# Fitting an antibody to a carrier domain-containing protein

This site asks an antibody to satisfy two kinds of chemistry at once. The target, a carrier domain-containing protein from Phytohabitans rumicis, displays leucines, valines and tyrosines on its helices, with acidic side chains close by. Covering nonpolar surface is generally favorable, but taking water away from a carboxylate is costly unless a new partner replaces it.

The target sequence is: MQMADDLRHAGWPAREDIIAILAEVGQRPPELVSERIDSLELARLVYEMEYRYDVHLDLTDERLVQMSTVGGAADVVRAARAAADG

The starting antibody Fv is: VH: EVQLVESGPALVKPTQTLTLTCSFSGFSVSDDLYLVSWIRQPPGKALEWLALIYTTRSFKYITYSSSLKTRLTISKDTSKSQVVLTMTNMDPVDTATYYCARIDLEEYLDHGPFDLWGRGTLVTVSS VL: QPVLTQPPSASGTPGQRVTISCSGSSSIIGDNSISWYQQVPGTAPKLLIYGDDERASGVPDRFSGSKSATSASLAISGLQSEDEADYYCAAVDISIFFTVVFGGGTKLTVL

Computed backbone of the complex, before any changes:
Amino acid sequence: MQMADDLRHAGWPAREDIIAILAEVGQRPPELVSERIDSLELARLVYEMEYRYDVHLDLTDERLVQMSTVGGAADVVRAARAAADG
Amino acid sequence: EVQLVESGPALVKPTQTLTLTCSFSGFSVSDDLYLVSWIRQPPGKALEWLALIYTTRSFKYITYSSSLKTRLTISKDTSKSQVVLTMTNMDPVDTATYYCARIDLEEYLDHGPFDLWGRGTLVTVSS
Amino acid sequence: QPVLTQPPSASGTPGQRVTISCSGSSSIIGDNSISWYQQVPGTAPKLLIYGDDERASGVPDRFSGSKSATSASLAISGLQSEDEADYYCAAVDISIFFTVVFGGGTKLTVL
Repeated sequence: MQMADDLRHAGWPAREDIIAILAEVGQRPPELVSERIDSLELARLVYEMEYRYDVHLDLTDERLVQMSTVGGAADVVRAARAAADG
Repeated sequence: EVQLVESGPALVKPTQTLTLTCSFSGFSVSDDLYLVSWIRQPPGKALEWLALIYTTRSFKYITYSSSLKTRLTISKDTSKSQVVLTMTNMDPVDTATYYCARIDLEEYLDHGPFDLWGRGTLVTVSS
Repeated sequence: QPVLTQPPSASGTPGQRVTISCSGSSSIIGDNSISWYQQVPGTAPKLLIYGDDERASGVPDRFSGSKSATSASLAISGLQSEDEADYYCAAVDISIFFTVVFGGGTKLTVL
């Protein structure tokens, strides 16, 4: 499947990619995914990042707060990927 | 059958350290999809949350009740399917039933948080 | 530490409707999903309501939940003697990640 190779580009994840993951794991349409991420959704997102996408997050309290929104989660994951590559 | 079972001493003397074990079995999914929490209840009183542990292969996150943080340590041994709580400097006011409970990250939207509790274990702290 | 406040007691007669409240800040209640637990004396708590208004498996439809920005409610219609128990609301506090908050509990007496 080509999706894993496509997911390695520098712009991944965007907001839409986080929404797609949350929609899938929450068994709901993407349009029903709220901008706020609750703590249990966040815990599941961390799992998906590690096990599905091989992204390892070093989550300080500050980063956990930032990950409480879809946009913030995308930023934190992108930053973690950039740090691992560098 | 999916189960949580608390074990530990029924009687502890003041100043001793309490060690409680939550054993879980019958799970058909990875332990990495479970958060495990300890909650206690003094006789005739309200539920009091103590601690929560979440682990994956490379990530570990632990939270404690702010009022009891300095006395608590929670750990997970996946090889034994166990979560362990230690609580130092026990006092008679810590007499309570101690429960472990889970949050199933795979099913929580269909089953809710803390959908499974152990039966609890009474710990009496007395001279 | 965030707080969920419940009345310490409630009562009703068989067949009536009883409502148990759970009050807190908008950041705890408005921003989170609220769960409710039933505890029959001498037993472990049992999940009753989750996601503000979803019944757990096996819970009769006479139990229902609702929420506003600063208050959640558990309603029990057609009250029965076996509903005599303690009831707790709970939330995971998003502002303090993975912190679990239980309300103080409400003892329901069926007269």

All structures and binding effects described here are computed predictions, not measurements. HC and LC mark the antibody's heavy and light chains, and residues without a prefix belong to the target. Numbering runs sequentially along each chain. Each mutant is made from the best design so far, called the parent, and compared with it.

At the start, CDR-H1 lies against Tyr47 and Tyr51, CDR-H2 reaches Ala43, Glu50 and Leu59, CDR-H3 covers Leu40, and CDR-L3 sits around Ser39.

1. What happens on changing HC Leu33 to Phe, HC Pro113 to Met and LC Phe98 to Asp? The mutant scores far below the parent. In the parent, HC Leu33 rests on Tyr47, HC Pro113 grazes Leu40, and LC Phe98 covers Ser39 and Ala43. The mutant cannot be placed reliably on the target, so its contacts are unknown. Burying a charge in place of a ring may be costly, but no single mutation can be blamed.

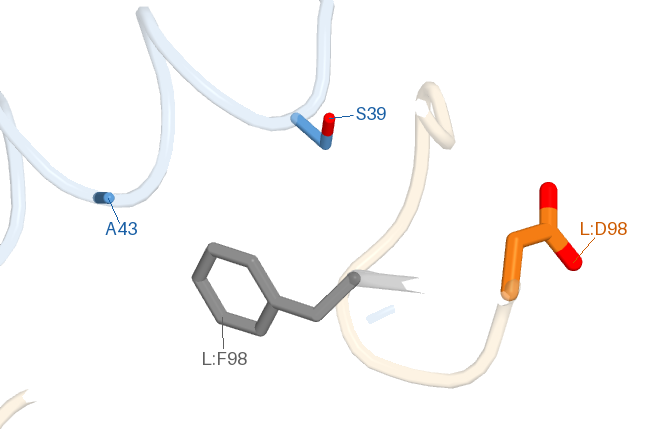
LC Phe98 to Asp is overlaid on the parent's pose near Ser39 and Ala43, with the old side chain gray, the new one orange and target residues blue. Here and below, any dashes link polar atoms that lie close in one sampled model; the discussion ignores those that don't recur across predictions.

2. Do HC Val29 to Leu and HC Asp32 to Ser make a difference in CDR-H1? Predicted binding is about the same, and the parent stays. HC position 29 has no lasting contact either way. The serine still touches Tyr47 but gives up the aspartate's packing and hydrogen bond with Tyr51, suggesting that these add little.

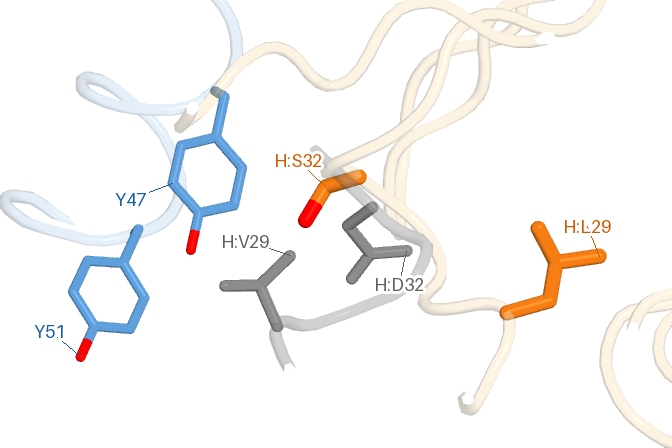
HC Asp32 to Ser and HC Val29 to Leu are shown with Tyr47 and Tyr51.

3. How do HC Ser58 to Tyr and HC Tyr61 to Phe fare in CDR-H2? This mutant is predicted to bind more tightly and becomes the parent. HC Tyr58 keeps the backbone hydrogen bond to Glu50, trades the serine's side-chain bonds for packing against Glu50 and His56, and bonds to Asp54. HC Phe61 touches Leu59 as well as Leu64. Either broader fit could account for the gain.

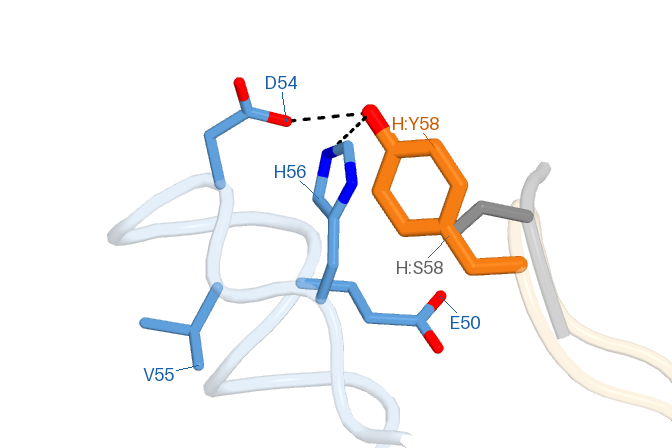
HC Ser58 to Tyr is shown with Glu50, Asp54, Val55 and His56.

4. What if returning HC Tyr58 to Ser accompanies LC Phe98 to Ser? The pair scores below the parent. HC Ser58 regains a side-chain hydrogen bond to Glu50 but loses Asp54, while LC Ser98 no longer holds contact with Ser39 or Ala43. Removing either ring may leave useful surface uncovered.

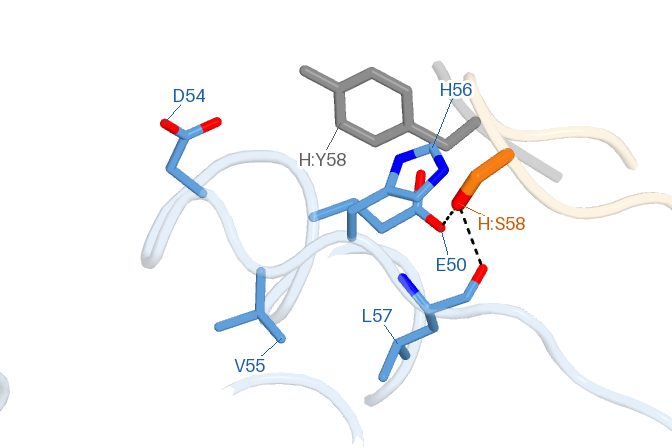
HC Tyr58 to Ser is shown with Glu50, Asp54 and His56.

5. What does HC Thr56 to Ile do on its own? The mutant is predicted to bind far more weakly. Isoleucine lies against Val46, Tyr47, Glu50 and Tyr51, but cannot make threonine's hydrogen bond to Glu50. The backbones of HC Arg57 and HC Tyr58 lose their bonds to Glu50 too. Extra packing apparently cannot pay for depriving a carboxylate of its partners.

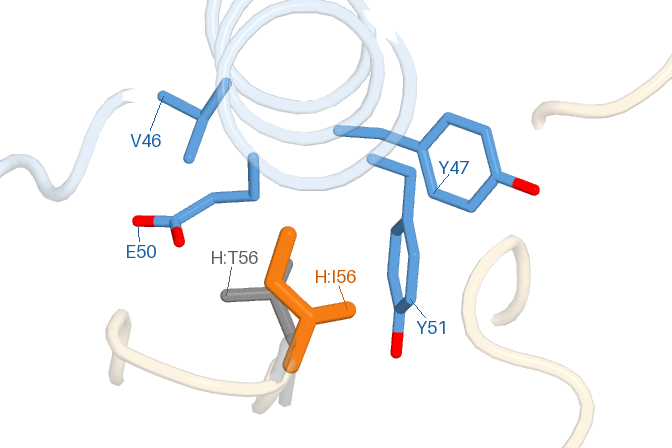
HC Thr56 to Ile is shown among Val46, Tyr47, Glu50 and Tyr51.

6. Does LC Ile96 to Tyr matter in CDR-L3? It scores about level with the parent and is not kept. Neither side chain stays in touch with the target, which probably explains the indifference.

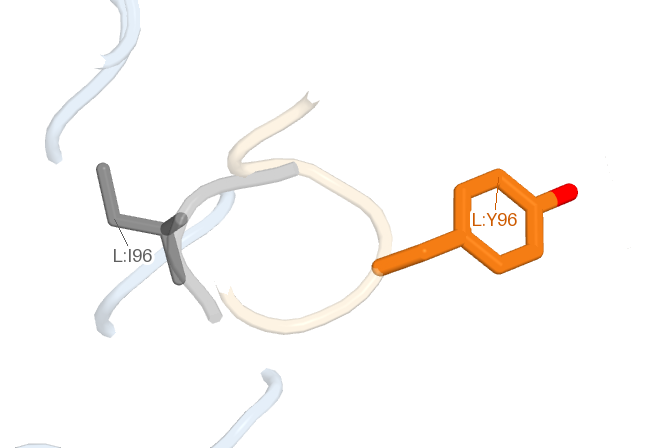
LC Ile96 to Tyr is shown with the parent overlaid on the mutant's pose and no target residue close enough to draw.

7. What comes of HC Tyr54 to Gln, HC Phe61 to Met and HC Leu105 to Asp? Together they score far below the parent. HC Tyr54 originally bonds to the Ala43 backbone, HC Phe61 covers Leu59 and Leu64, and HC Leu105 nestles among Leu40, Ala43 and Arg44. All three replacements only skim the target, and the antibody shifts position. The loss of close nonpolar fit is a likely cause, though each mutation's share is unknown.

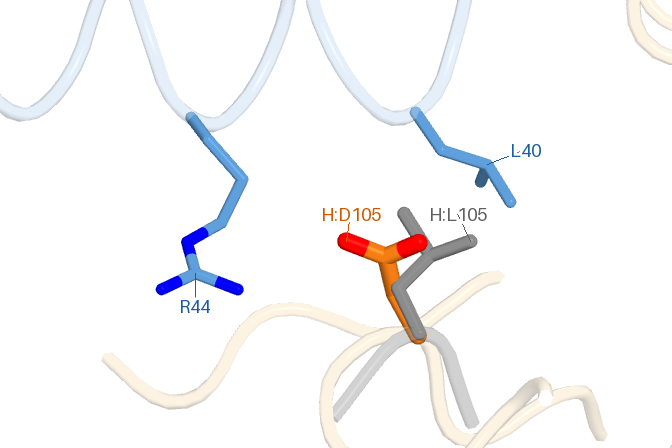
HC Leu105 to Asp is shown near Leu40 and Arg44, with the parent overlaid on the mutant's pose.

8. How does the site respond to HC Thr56 to Glu with LC Phe98 to Ile? Predicted binding is far weaker. A hydrogen bond to Glu50 gives way to a negative charge beside it, and neighboring backbone bonds to Glu50 again disappear. LC Ile98 keeps Ser39 but loses Ala43. Given mutant 5, the disruption around Glu50 is the likelier culprit, although it is not isolated here.

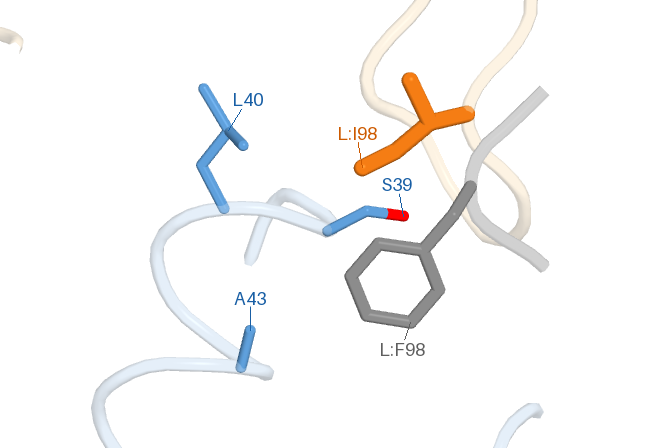
LC Phe98 to Ile is shown with Ser39, Leu40 and Ala43.

9. What follows from enlarging HC Phe59 to Trp? The mutant scores above the parent and replaces it. Where the parent's phenylalanine touches only Leu59, tryptophan spans Val46, Leu59 and Leu64. The larger ring seems to cover this nonpolar patch more fully.

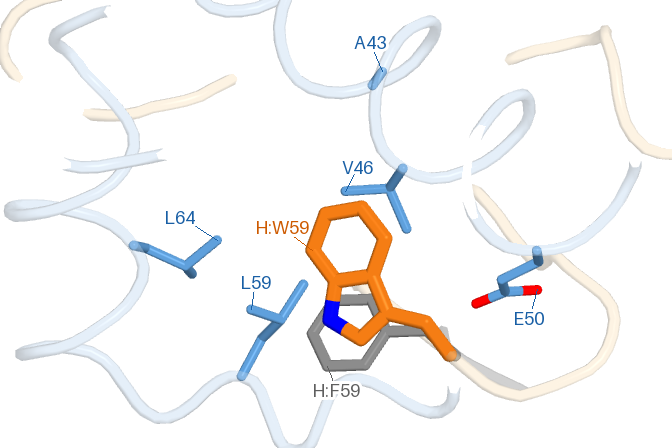
HC Phe59 to Trp is shown with Val46, Glu50, Leu59 and Leu64.

10. Where do HC Tyr54 to Arg, HC Tyr108 to Asn and LC Phe97 to Asn lead? The mutant is predicted to bind far more weakly. The parent's rings rest on Ala43, on Leu40, and on Leu64 and Val65, respectively. No dependable arrangement emerges for the mutant, so a mismatch between polar side chains and nonpolar surface is only an inference.

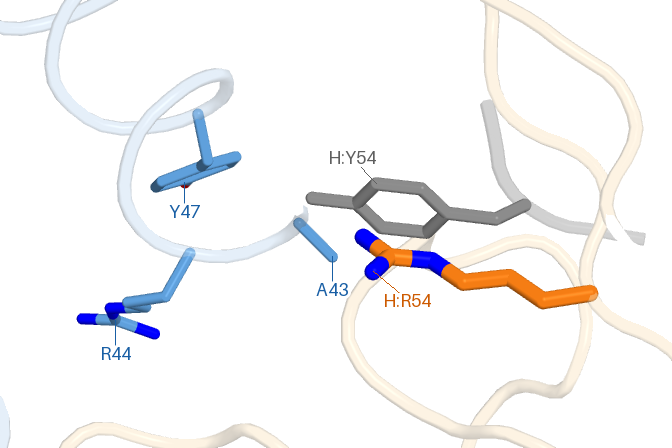
HC Tyr54 to Arg is shown with Ala43, Arg44 and Tyr47.

11. What about HC Tyr54 to Phe with HC Tyr108 to Val? This combination scores below the parent. The new residues still touch Ala43 and Leu40, respectively, but phenylalanine lacks the hydroxyl that bonds to the Ala43 backbone. That missing bond is a plausible cause, though the valine may contribute.

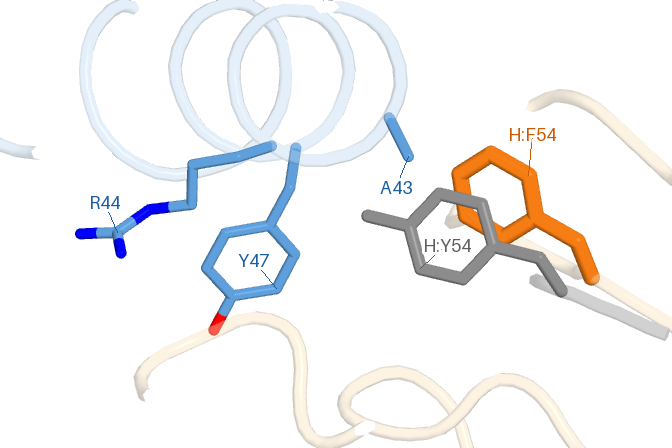
HC Tyr54 to Phe is shown with Ala43, Arg44 and Tyr47.

12. How do HC Arg57 to His and HC Leu105 to Met compare with the parent? They score far below it. Histidine contacts Tyr51 but forfeits arginine's salt bridge to Asp54. Methionine retains only Leu40, losing the packing against Ala43 and Arg44 and the backbone hydrogen bond to Arg44. Either loss could matter.

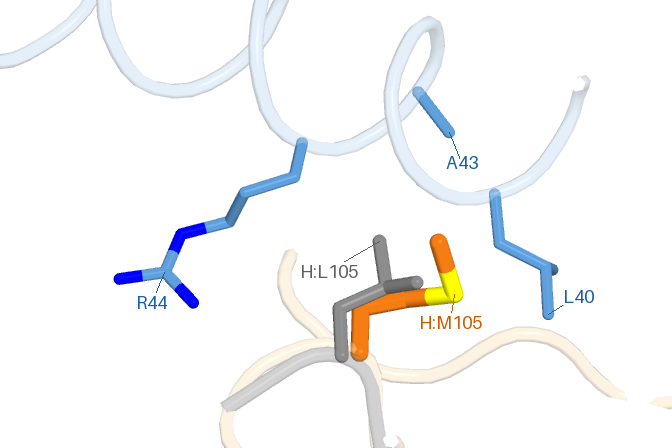
HC Leu105 to Met is shown with Leu40, Ala43 and Arg44.

13. What is the effect of HC Leu33 to Trp? The mutant is predicted to bind more weakly. Tryptophan keeps leucine's contact with Tyr47, adds a hydrogen bond to it and reaches Arg44. Meanwhile HC Thr56 leaves Tyr47 and HC Tyr58 loses Asp54, so the added bulk may unsettle neighboring CDR-H2.

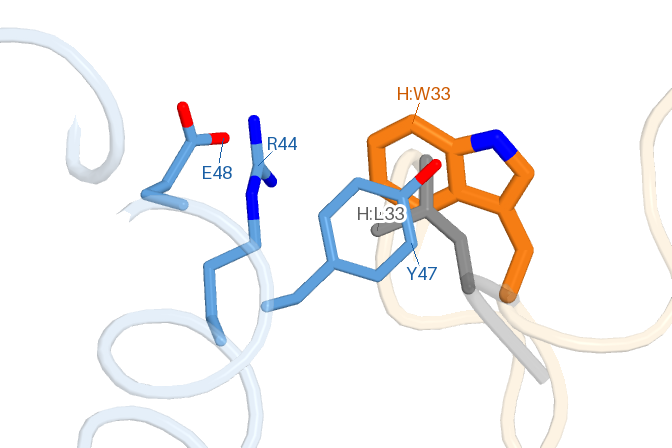
HC Leu33 to Trp is shown with Arg44, Tyr47 and Glu48.

14. Does HC Tyr108 to Phe alter things in CDR-H3? Predicted binding hardly changes, and the parent remains. The ring now meets Glu41 and Arg44 as well as Leu40, while HC Leu105 loses its packing against Arg44. Such gains and losses may cancel.

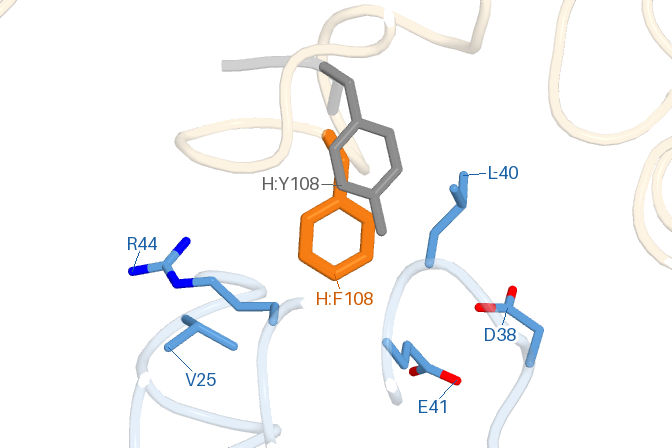
HC Tyr108 to Phe is shown with Leu40, Glu41 and Arg44.

15. And what of HC Tyr108 to Ser with HC Leu109 to Ile? The mutant scores about the same as the parent and is set aside. Serine loses Leu40, and isoleucine merely brushes Val25 and Gln27 where leucine rests on Gly26. This stretch of CDR-H3 appears to contribute little.

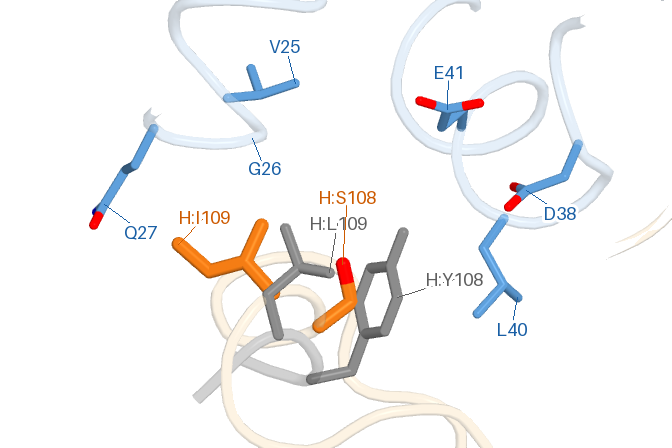
HC Leu109 to Ile and HC Tyr108 to Ser are shown with Val25, Gly26, Gln27 and Leu40.

16. What does LC Phe98 to Pro bring? It is predicted to bind about as tightly as the parent, which stays. Proline keeps Ser39 and loses Ala43, while the backbone of LC Ile94 gains hydrogen bonds to Ser39, perhaps in compensation.

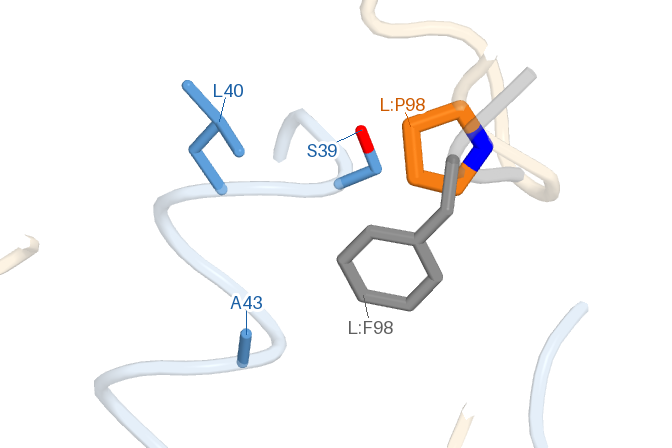
LC Phe98 to Pro is shown with Ser39, Leu40 and Ala43.

17. What results from HC Asp32 to Ser, HC Trp59 to Asn and LC Phe98 to Leu? The mutant is predicted to bind more tightly, and all three mutations carry forward. HC Asn59 exchanges tryptophan's nonpolar contacts for hydrogen bonds to Glu50 and the Leu57 backbone. LC Leu98 loses Ala43 but bonds to Ser39 through its own backbone, and HC Ser32 withdraws to a glancing contact with Tyr47. None can take sole credit, but HC position 59 seems able to serve either the nonpolar patch or its polar rim.

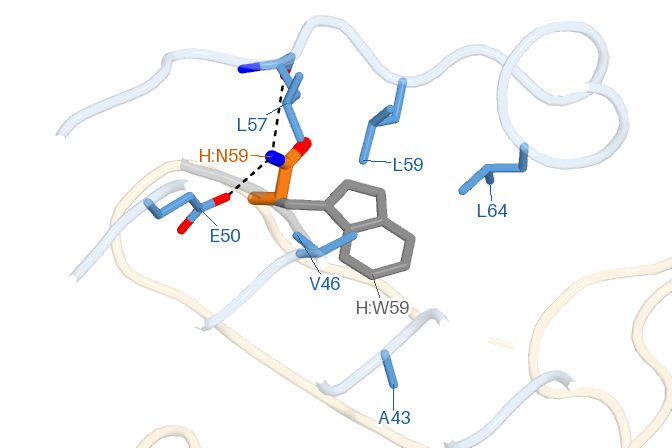
HC Trp59 to Asn is shown with Val46, Glu50, Leu57, Leu59 and Leu64.

18. How do LC Asp31 to Leu, LC Ser33 to Thr and LC Leu98 to Trp perform? They score level with the parent and are not adopted. In CDR-L1, a salt bridge to Arg36 gives way to a backbone hydrogen bond, and the bond to Asp38 vanishes. LC Trp98 extends beyond Ser39 to Leu42, Ala43 and Leu64, possibly offsetting those polar losses.

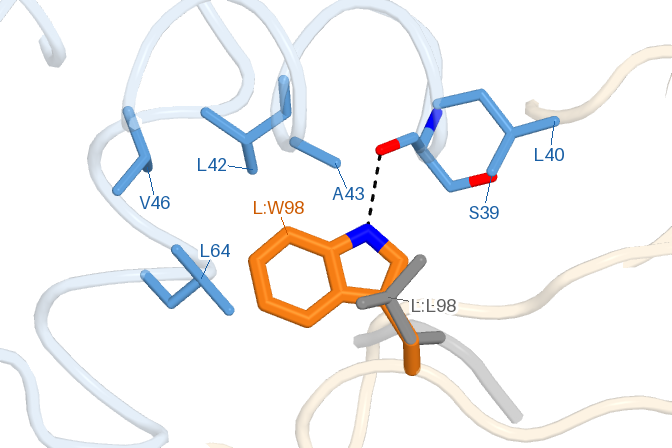
LC Leu98 to Trp is shown with Ser39, Leu42, Ala43 and Leu64.

The best design is mutant 17, which is predicted to bind far more tightly than the starting antibody. Its net mutations are HC Asp32 to Ser, HC Ser58 to Tyr, HC Phe59 to Asn, HC Tyr61 to Phe and LC Phe98 to Leu.

Its sequence is: VH: EVQLVESGPALVKPTQTLTLTCSFSGFSVSDSLYLVSWIRQPPGKALEWLALIYTTRYNKFITYSSSLKTRLTISKDTSKSQVVLTMTNMDPVDTATYYCARIDLEEYLDHGPFDLWGRGTLVTVSS VL: QPVLTQPPSASGTPGQRVTISCSGSSSIIGDNSISWYQQVPGTAPKLLIYGDDERASGVPDRFSGSKSATSASLAISGLQSEDEADYYCAAVDISIFLTVVFGGGTKLTVL

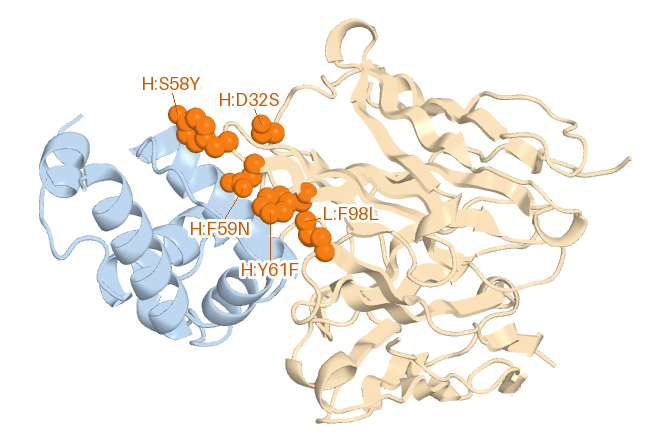
The final complex shows the target in pale blue, the antibody in pale orange and side chains that differ from the start as orange spheres.

The predictions favor a binder that surrounds Glu50 with hydrogen-bond donors, most clearly the small hydroxyl side chain of HC Thr56, supported by the adjoining backbone. HC position 59 can offer either a broad ring to Val46, Leu59 and Leu64 or, in the final combination, an amide to Glu50. Combined mutations also point toward a positive HC Arg57 and an aromatic HC Tyr58 near Asp54, the ring and hydroxyl of HC Tyr54 at Ala43, and nonpolar HC Phe61 and HC Leu105 over the target's leucines.

There is more freedom at HC positions 29, 32, 108 and 109 and at LC position 96, while LC position 98 accepts several nonpolar shapes that stay against Ser39. The predictions disfavor a nonpolar or acidic residue at HC position 56, a bulky ring at HC position 33, and wholesale polar replacement of the side chains covering the helices. Added packing is a poor trade when it costs Glu50 its partners.